# Minibinder design against an archaeal molybdopterin converting factor

Target, molybdopterin converting factor from Archaea: MVRVKFFATLRSIAGKREVEIKGVKTVGELLEKLYAEFGEEFKNEIEERRMILVNGKNIDHLNGLDTELSDGDIVSIFPPAGGG

Starting binder: PKEKEEKKRMIIYLLRRLKEPPAAAAAKAQEELSKFLADDDIDDEMDYLITSLARLLNRVQQQQ

Backbone model:
């Protein structure tokens, strides 16, 4: 199971600061579960642009959406910078 | 509250160091950011500070 932490406007959109997600092997699979749980507004906010850190490291420096996740990983999601 | 104040001071320090050009500050910022993100109780003030640090570090790392 992984811990997903939301920051900035995502906290308001999701209505939570953190959730636990089970049964995902990659960041891409994680995102699909999050979209299903939190709906269109959440998906629209981050689908095209976002910053996603796995244990503090940006997935752009790992394997992108194919980055593998392990039990106990902490995934932090930030919405796009700019308009806030 | 004492631990929160220490975390705030560290984040503010890292934000200042990342605005100057040194690779060593980026490595320290990455190390500390990973610790801050693991914290169990990230309130709104820390959300703002951590988000600011993460975004600045990301910009610095993209310029490498």
């Amino acid at each position: 199971m992984v811990r997903v932490k939301f920051f900035a406007t995502l906290r308001s959109i999701a209505g939570k600061r953190e959730v636990e997600i089970k049964g995902v092997k990659t960041v891409g699979e994680l995102l699909e579960k999050l979209y299903a749980e939190f709906g269109e507004e959440f998906k629209n906010e981050i689908e095209e642009r976002r910053m996603i850190l796995v244990n503090g490291k940006n997935i752009d420096h790992l394997n992108g959406l194919d980055t593998e996740l392990s039990d106990g990983d902490i995934v932090s999601i930030f919405p796009p910078a700019g308009g806030g | 509250p004492k631990e929160k104040e220490e975390k705030k001071r560290m984040i503010i320090y890292l934000l200042r160091r990342l605005k100057e050009p040194p690779a060593a500050a980026a490595a320290k910022a990455q190390e500390e950011l990973s610790k801050f993100l693991a914290d169990d109780d990230i309130d709104d003030e820390m959300d703002y500070l951590i988000t600011s640090l993460a975004r600045l570090l990301n910009r610095v790392q993209q310029q490498q």

All structures and binding changes described here are computational predictions, not experimental observations.

Step 1. Against the starting design, L33S, D39Q, D44Y and N58S together sharply lower predicted affinity. The mutant cannot be placed reliably on the target. One plausible cause is that tyrosine cannot replace the salt bridges from binder Asp44, in helix 3, to target Arg11 and Arg17. The starting binder remains the working design.

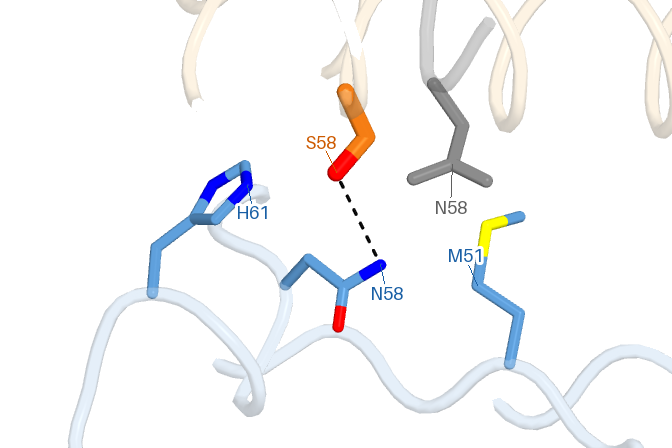
N58S near target Met51, Asn58 and His61, with the old side chain in gray, the new one in orange and target residues in blue. The close-ups each come from a single predicted structure, whose polar contacts are dashed; the discussion ignores those that don't recur across predictions.

Step 2. With E31R and R55Y, the binder is predicted to bind more strongly. In helix 3, Tyr55 keeps the arginine's hydrogen bond to the target's Pro79 backbone, gives up the one to Pro80, and adds packing against target Met51 and Phe78. An aromatic ring plausibly suits this nonpolar patch. Position 31 makes no lasting contact either way, though its contribution is not isolated. Both mutations enter the working design.

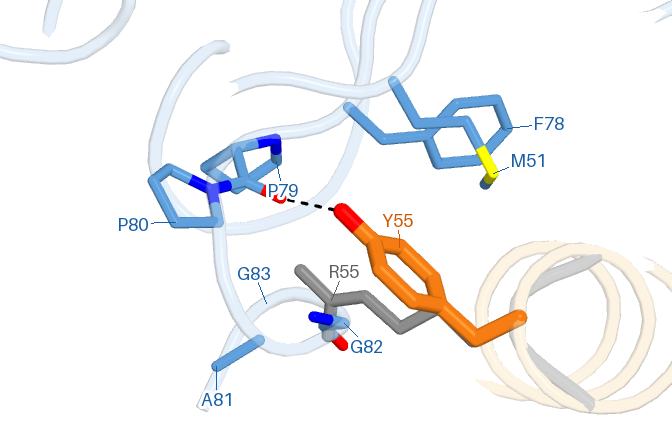
R55Y with target Met51, Phe78, Pro79, Pro80 and Ala81.

Step 3. For L33F with N58Y, predicted binding goes far down. Binder Phe33 rests against target Leu53, which the leucine only grazes. Binder Tyr58 still meets target Met51 but loses the hydrogen bond to target Asn58, and binder Ser34 loses its bond to the target's Asn55 backbone. The larger rings may push these polar partners apart.

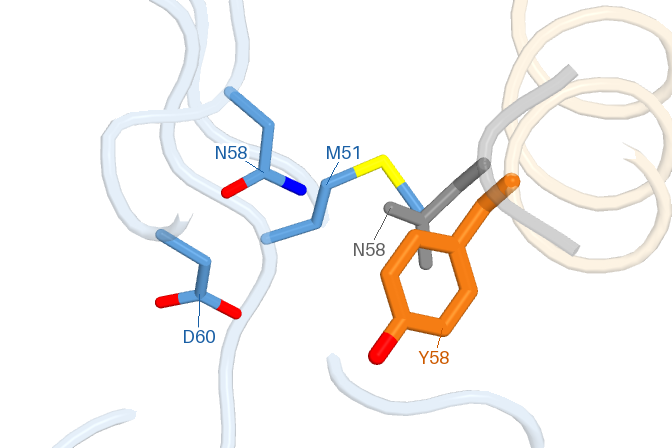
N58Y beside target Met51, Asn58 and Asp60.

Step 4. The P21E mutant looks like an improvement in the predictions. This loop position has no steady contact with the target as either proline or glutamate, so contacts do not explain the gain. The working design takes on P21E.

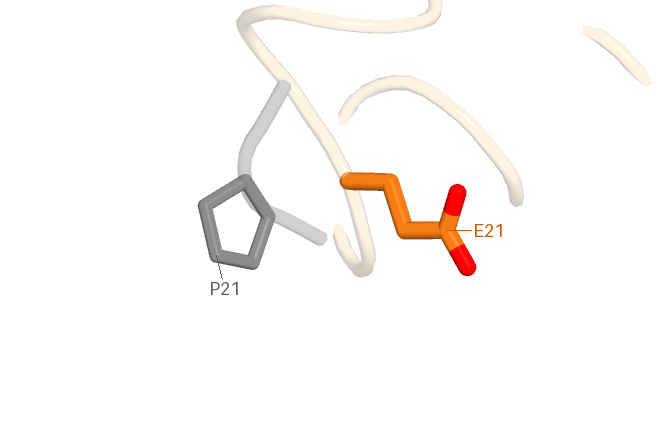
P21E, with no target residue close enough to draw.

Step 5. The set I42A, D43L, D44A and Q61F counts as a heavy loss for predicted binding. No dependable bound arrangement emerges. In the working design, loop residue Ile42 lies against target Phe7 and Asp44 pairs with target Arg11 and Arg17, so the alanines probably remove both nonpolar cover and charge pairing.

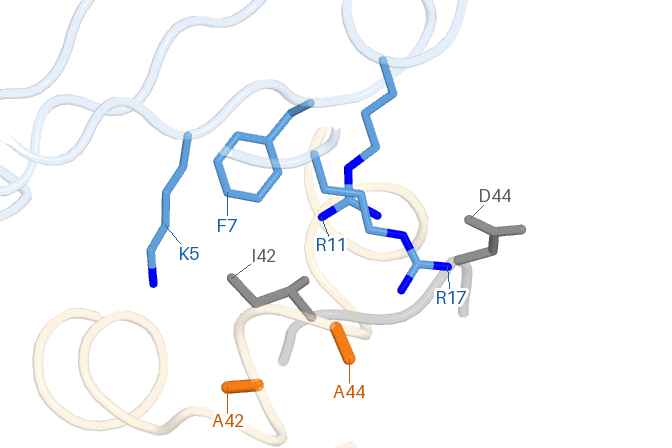
I42A and D44A laid onto the earlier design's pose, near target Lys5, Phe7, Arg11 and Arg17.

Step 6. Relative to the working design, Q30Y, I42Q, D43E and D47F greatly reduce computed affinity. The mutant's position on the target is uncertain. The changes threaten binder Gln30's hydrogen bond to the target's Gly56 backbone, binder Ile42's packing, and binder Asp47's polar links to target Ala8 and Arg11, but none can be singled out.

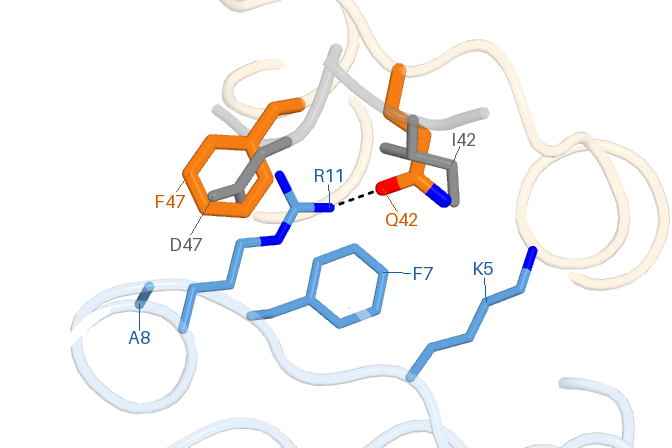
D47F and I42Q with target Lys5, Phe7, Ala8 and Arg11.

Step 7. Given L37A alone, the binder is expected to bind far less strongly. Leu37, in helix 2, sits against target Phe7 and Ser76 while its backbone hydrogen-bonds to target Lys5. Alanine only skims this surface, and the backbone bond disappears, suggesting that the side chain helps seat the main chain. New packing by binder Leu33 and Ile50 does not compensate.

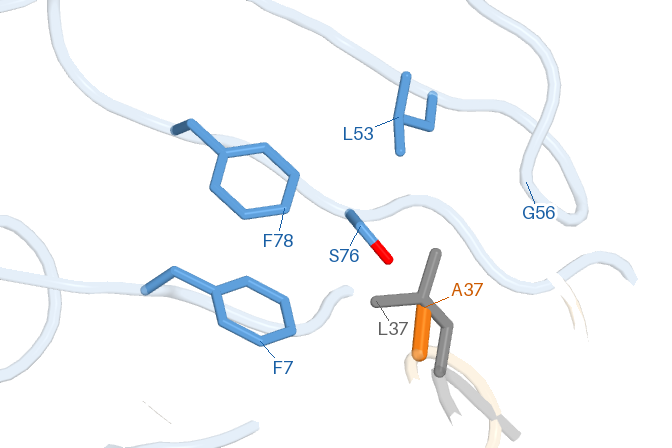
L37A among target Phe7, Leu53, Gly56, Ser76 and Phe78.

Step 8. With D47N, modelled binding goes down. This helix 3 residue still touches target Phe7 and Arg11 and still hydrogen-bonds to the Ala8 backbone, but its salt bridge to Arg11 is gone. Because asparagine is nearly the same shape as aspartate, the lost charge is the likely cost here.

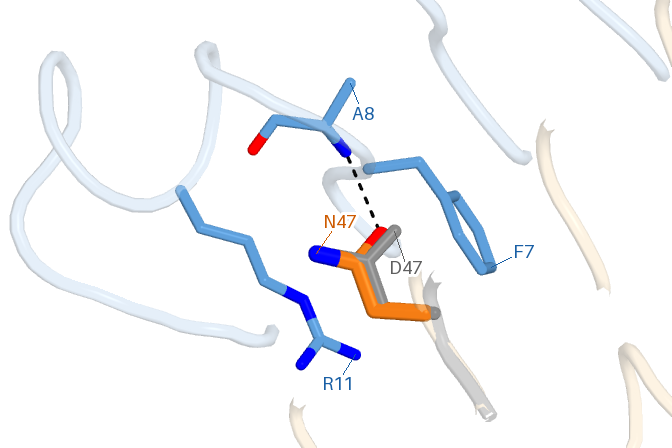
D47N beside target Phe7, Ala8 and Arg11.

Step 9. The D39L and N58S mutant looks like a wash for predicted binding. Binder loop position 39 bonds to target Lys5 through its backbone, which leucine does too. Binder Ser58 keeps the hydrogen bond to target Asn58 but leaves Met51. Binder Asp44 also loses its salt bridge to target Arg11. Neither mutation is kept.

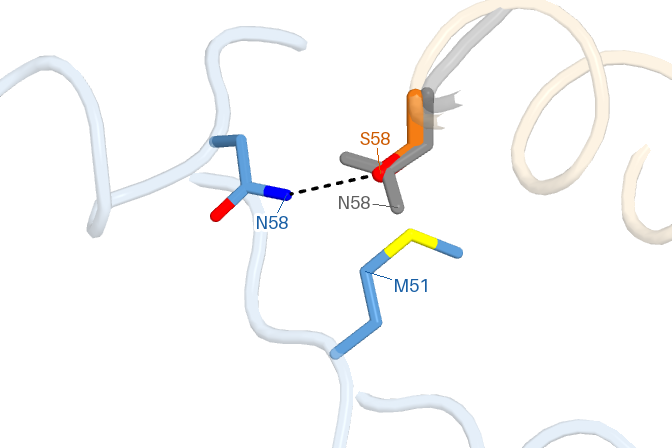
N58S with target Met51 and Asn58.

Step 10. Together, Q30T, D47I, N58H and Q61L rate as a major setback for computed binding. Binder Thr30 no longer bonds to target Gly56. Binder Ile47 keeps its packing but can neither hydrogen-bond to target Ala8 nor pair with Arg11, and binder Asp44 loses its bridge to target Arg17. Positions 58 and 61 keep their contacts, so the missing polar links are the likelier cause.

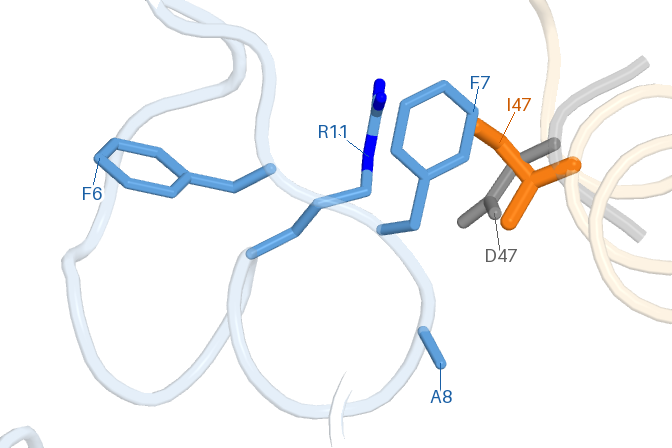
D47I near target Phe6, Phe7, Ala8 and Arg11.

Step 11. Compared with the working design, D44Y plus T51W lowers predicted affinity steeply. Binder Tyr44 merely leans on target Arg11, replacing the salt bridges. In helix 3, Trp51 reaches beyond target Phe78 to Ala81 and Gly82, while binder Tyr55 comes off target Met51 and Phe78, possibly through crowding. Binder Ile42's backbone bond to target Arg11 also goes.

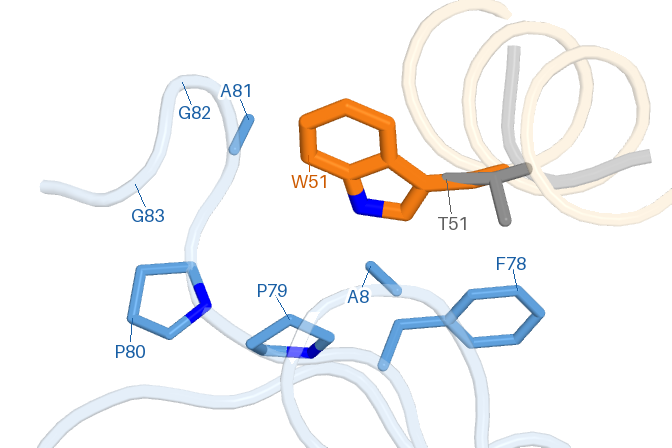
T51W with target Ala8 and the stretch from Phe78 to Gly83.

Step 12. If the binder carries D47G and T51V, it is predicted to bind less strongly. Gly47 gives up the links to target Ala8 and Arg11 and only brushes Phe7; glycine also tends to destabilize helices. Binder Val51 touches target Phe7 as well as Phe78, apparently too little to compensate.

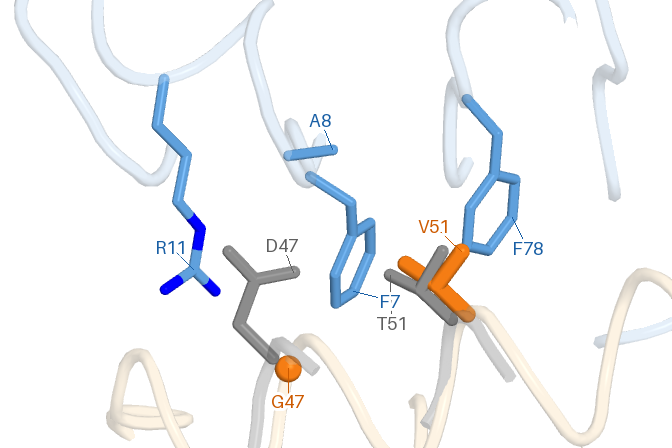
D47G and T51V beside target Phe7, Ala8, Arg11 and Phe78.

Step 13. For A38T with I50V, computed binding drops. Thr38, in binder helix 2, gains contact with target Ile74, but the shorter Val50 in helix 3 nearly loses target Phe7. The backbone bond to target Lys5 shifts from binder Asp39 to Asp40, which loses its salt bridge to target Arg3. Either the thinner packing or the loop shift could be responsible.

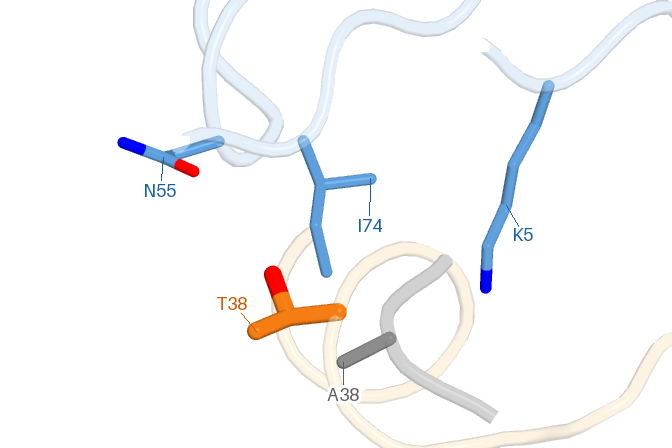
A38T near target Lys5, Asn55 and Ile74.

Step 14. The L33P and L37R mutant looks like a long step backward in the predictions. There is no trustworthy model of its complex. Proline may disrupt binder helix 2, and arginine brings a long, charged side chain to where leucine meets target Phe7.

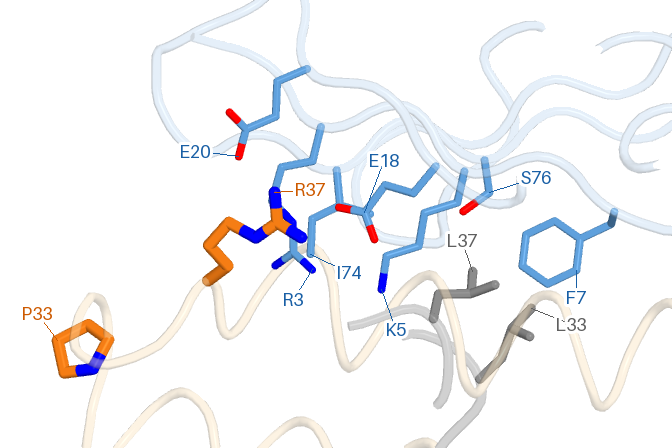
L37R and L33P laid onto the earlier design's pose, with target residues including Lys5, Phe7, Ile74 and Ser76.

Step 15. D47I with Q61T amounts to a large loss in predicted binding. Binder Ile47 again lacks the polar links to target Ala8 and Arg11, and binder Ile42 loses its hold on target Phe7 and Arg11. Position 61 only grazes target His61 before and after, which makes the new isoleucine the likelier cause.

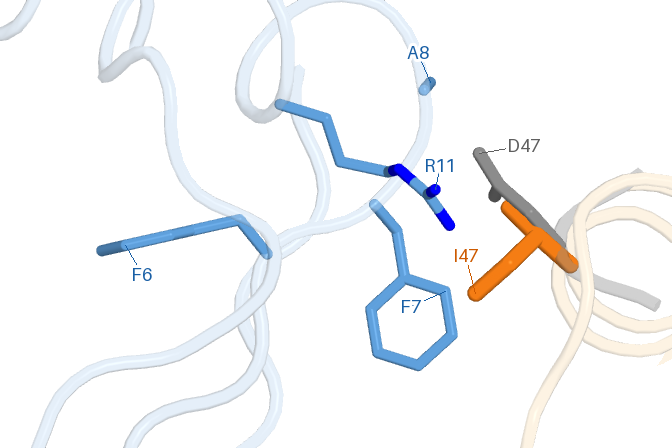
D47I beside target Phe6, Phe7, Ala8 and Arg11.

Step 16. With the working design as the baseline, K19R, L37T, D47S and Q62A raise predicted affinity. Binder Thr37 sheds the leucine's packing but, unlike alanine, keeps the backbone bond to target Lys5. Binder Ser47 loses the salt bridge and the contact with target Phe7, yet still bonds to target Ala8 and touches Arg11. Positions 19 and 62 stay off the interface. Elsewhere, binder Leu33 meets target Leu53, binder Ala38's backbone bonds to target Lys5, and binder Tyr48 covers target Ala8, although Tyr55 leaves target Phe78. This reseating may outweigh the losses, but no single mutation can be credited. All four join the working design.

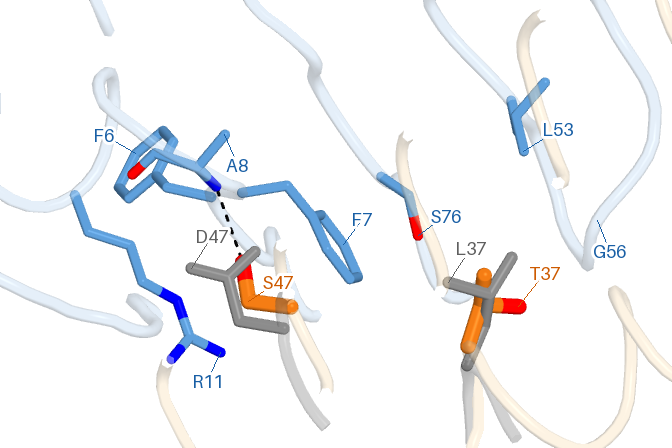
L37T and D47S with target Phe7, Ala8, Arg11, Leu53 and Ser76.

Step 17. With K7Y, the binder is expected to bind less strongly. Neither side chain at this helix 1 position makes lasting contact with the target, so the contacts leave the decline unexplained.

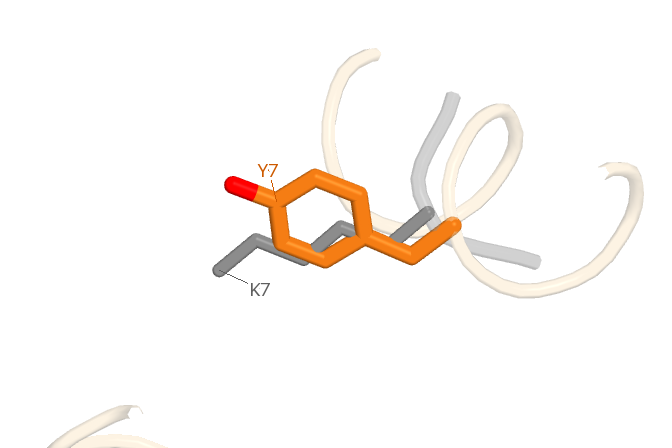
K7Y, with no target residue near enough to show.

Step 18. For A54L, predicted binding goes down. In binder helix 3, alanine touches target Phe78, and leucine also reaches Met51 and Leu53. However, binder Ser34 and Asn58 lose their hydrogen bonds, and binder Gln61 comes off target His61. The extra bulk may wedge the surfaces apart.

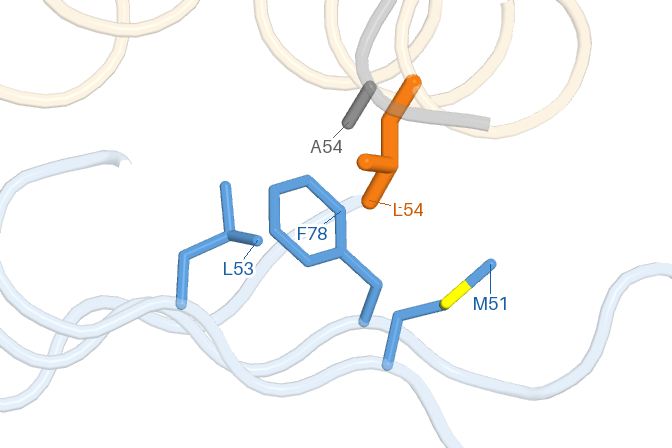
A54L among target Met51, Leu53 and Phe78.

The best design overall comes from step 16. It carries K19R, P21E, E31R, L37T, D47S, R55Y and Q62A, and is predicted to bind far better than the starting binder, with a confidently modelled interface.

Final binder: PKEKEEKKRMIIYLLRRLREEPAAAAAKAQRELSKFTADDDIDDEMSYLITSLAYLLNRVQAQQ

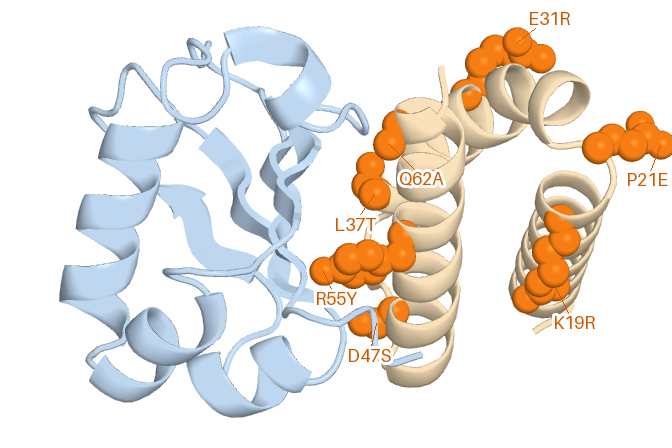
The final complex, with the target in pale blue, the binder in pale orange and side chains that differ from the start as orange spheres.

The predictions favor a binder that covers the target's nonpolar surface with closely fitted side chains. Binder Ile42 and Ile50 lie against target Phe7, the compact Thr51 and Ala54 against target Phe78, and the aromatic Tyr48 and Tyr55 against target Ala8 and Met51, respectively.

Around that core they favor polar contacts: acidic residues at binder positions 40 and 44 facing target Arg3, Arg11 and Arg17, and hydrogen-bonding side chains at 30, 34 and 58. Position 37 does best with a residue that preserves the backbone bond to target Lys5, as leucine and threonine do. Position 47 suits a small polar residue that bonds to target Ala8, either aspartate or, alongside the other step 16 mutations, serine.

The predictions disfavor alanine at 37, asparagine at 47 and leucine at 54. Combined mutations also argue, less directly, against nonpolar residues or glycine at 47, removing the acid at 44, proline in helix 2 and large rings at 51 or 58. Added packing is generally not expected to pay when it costs the surrounding hydrogen bonds.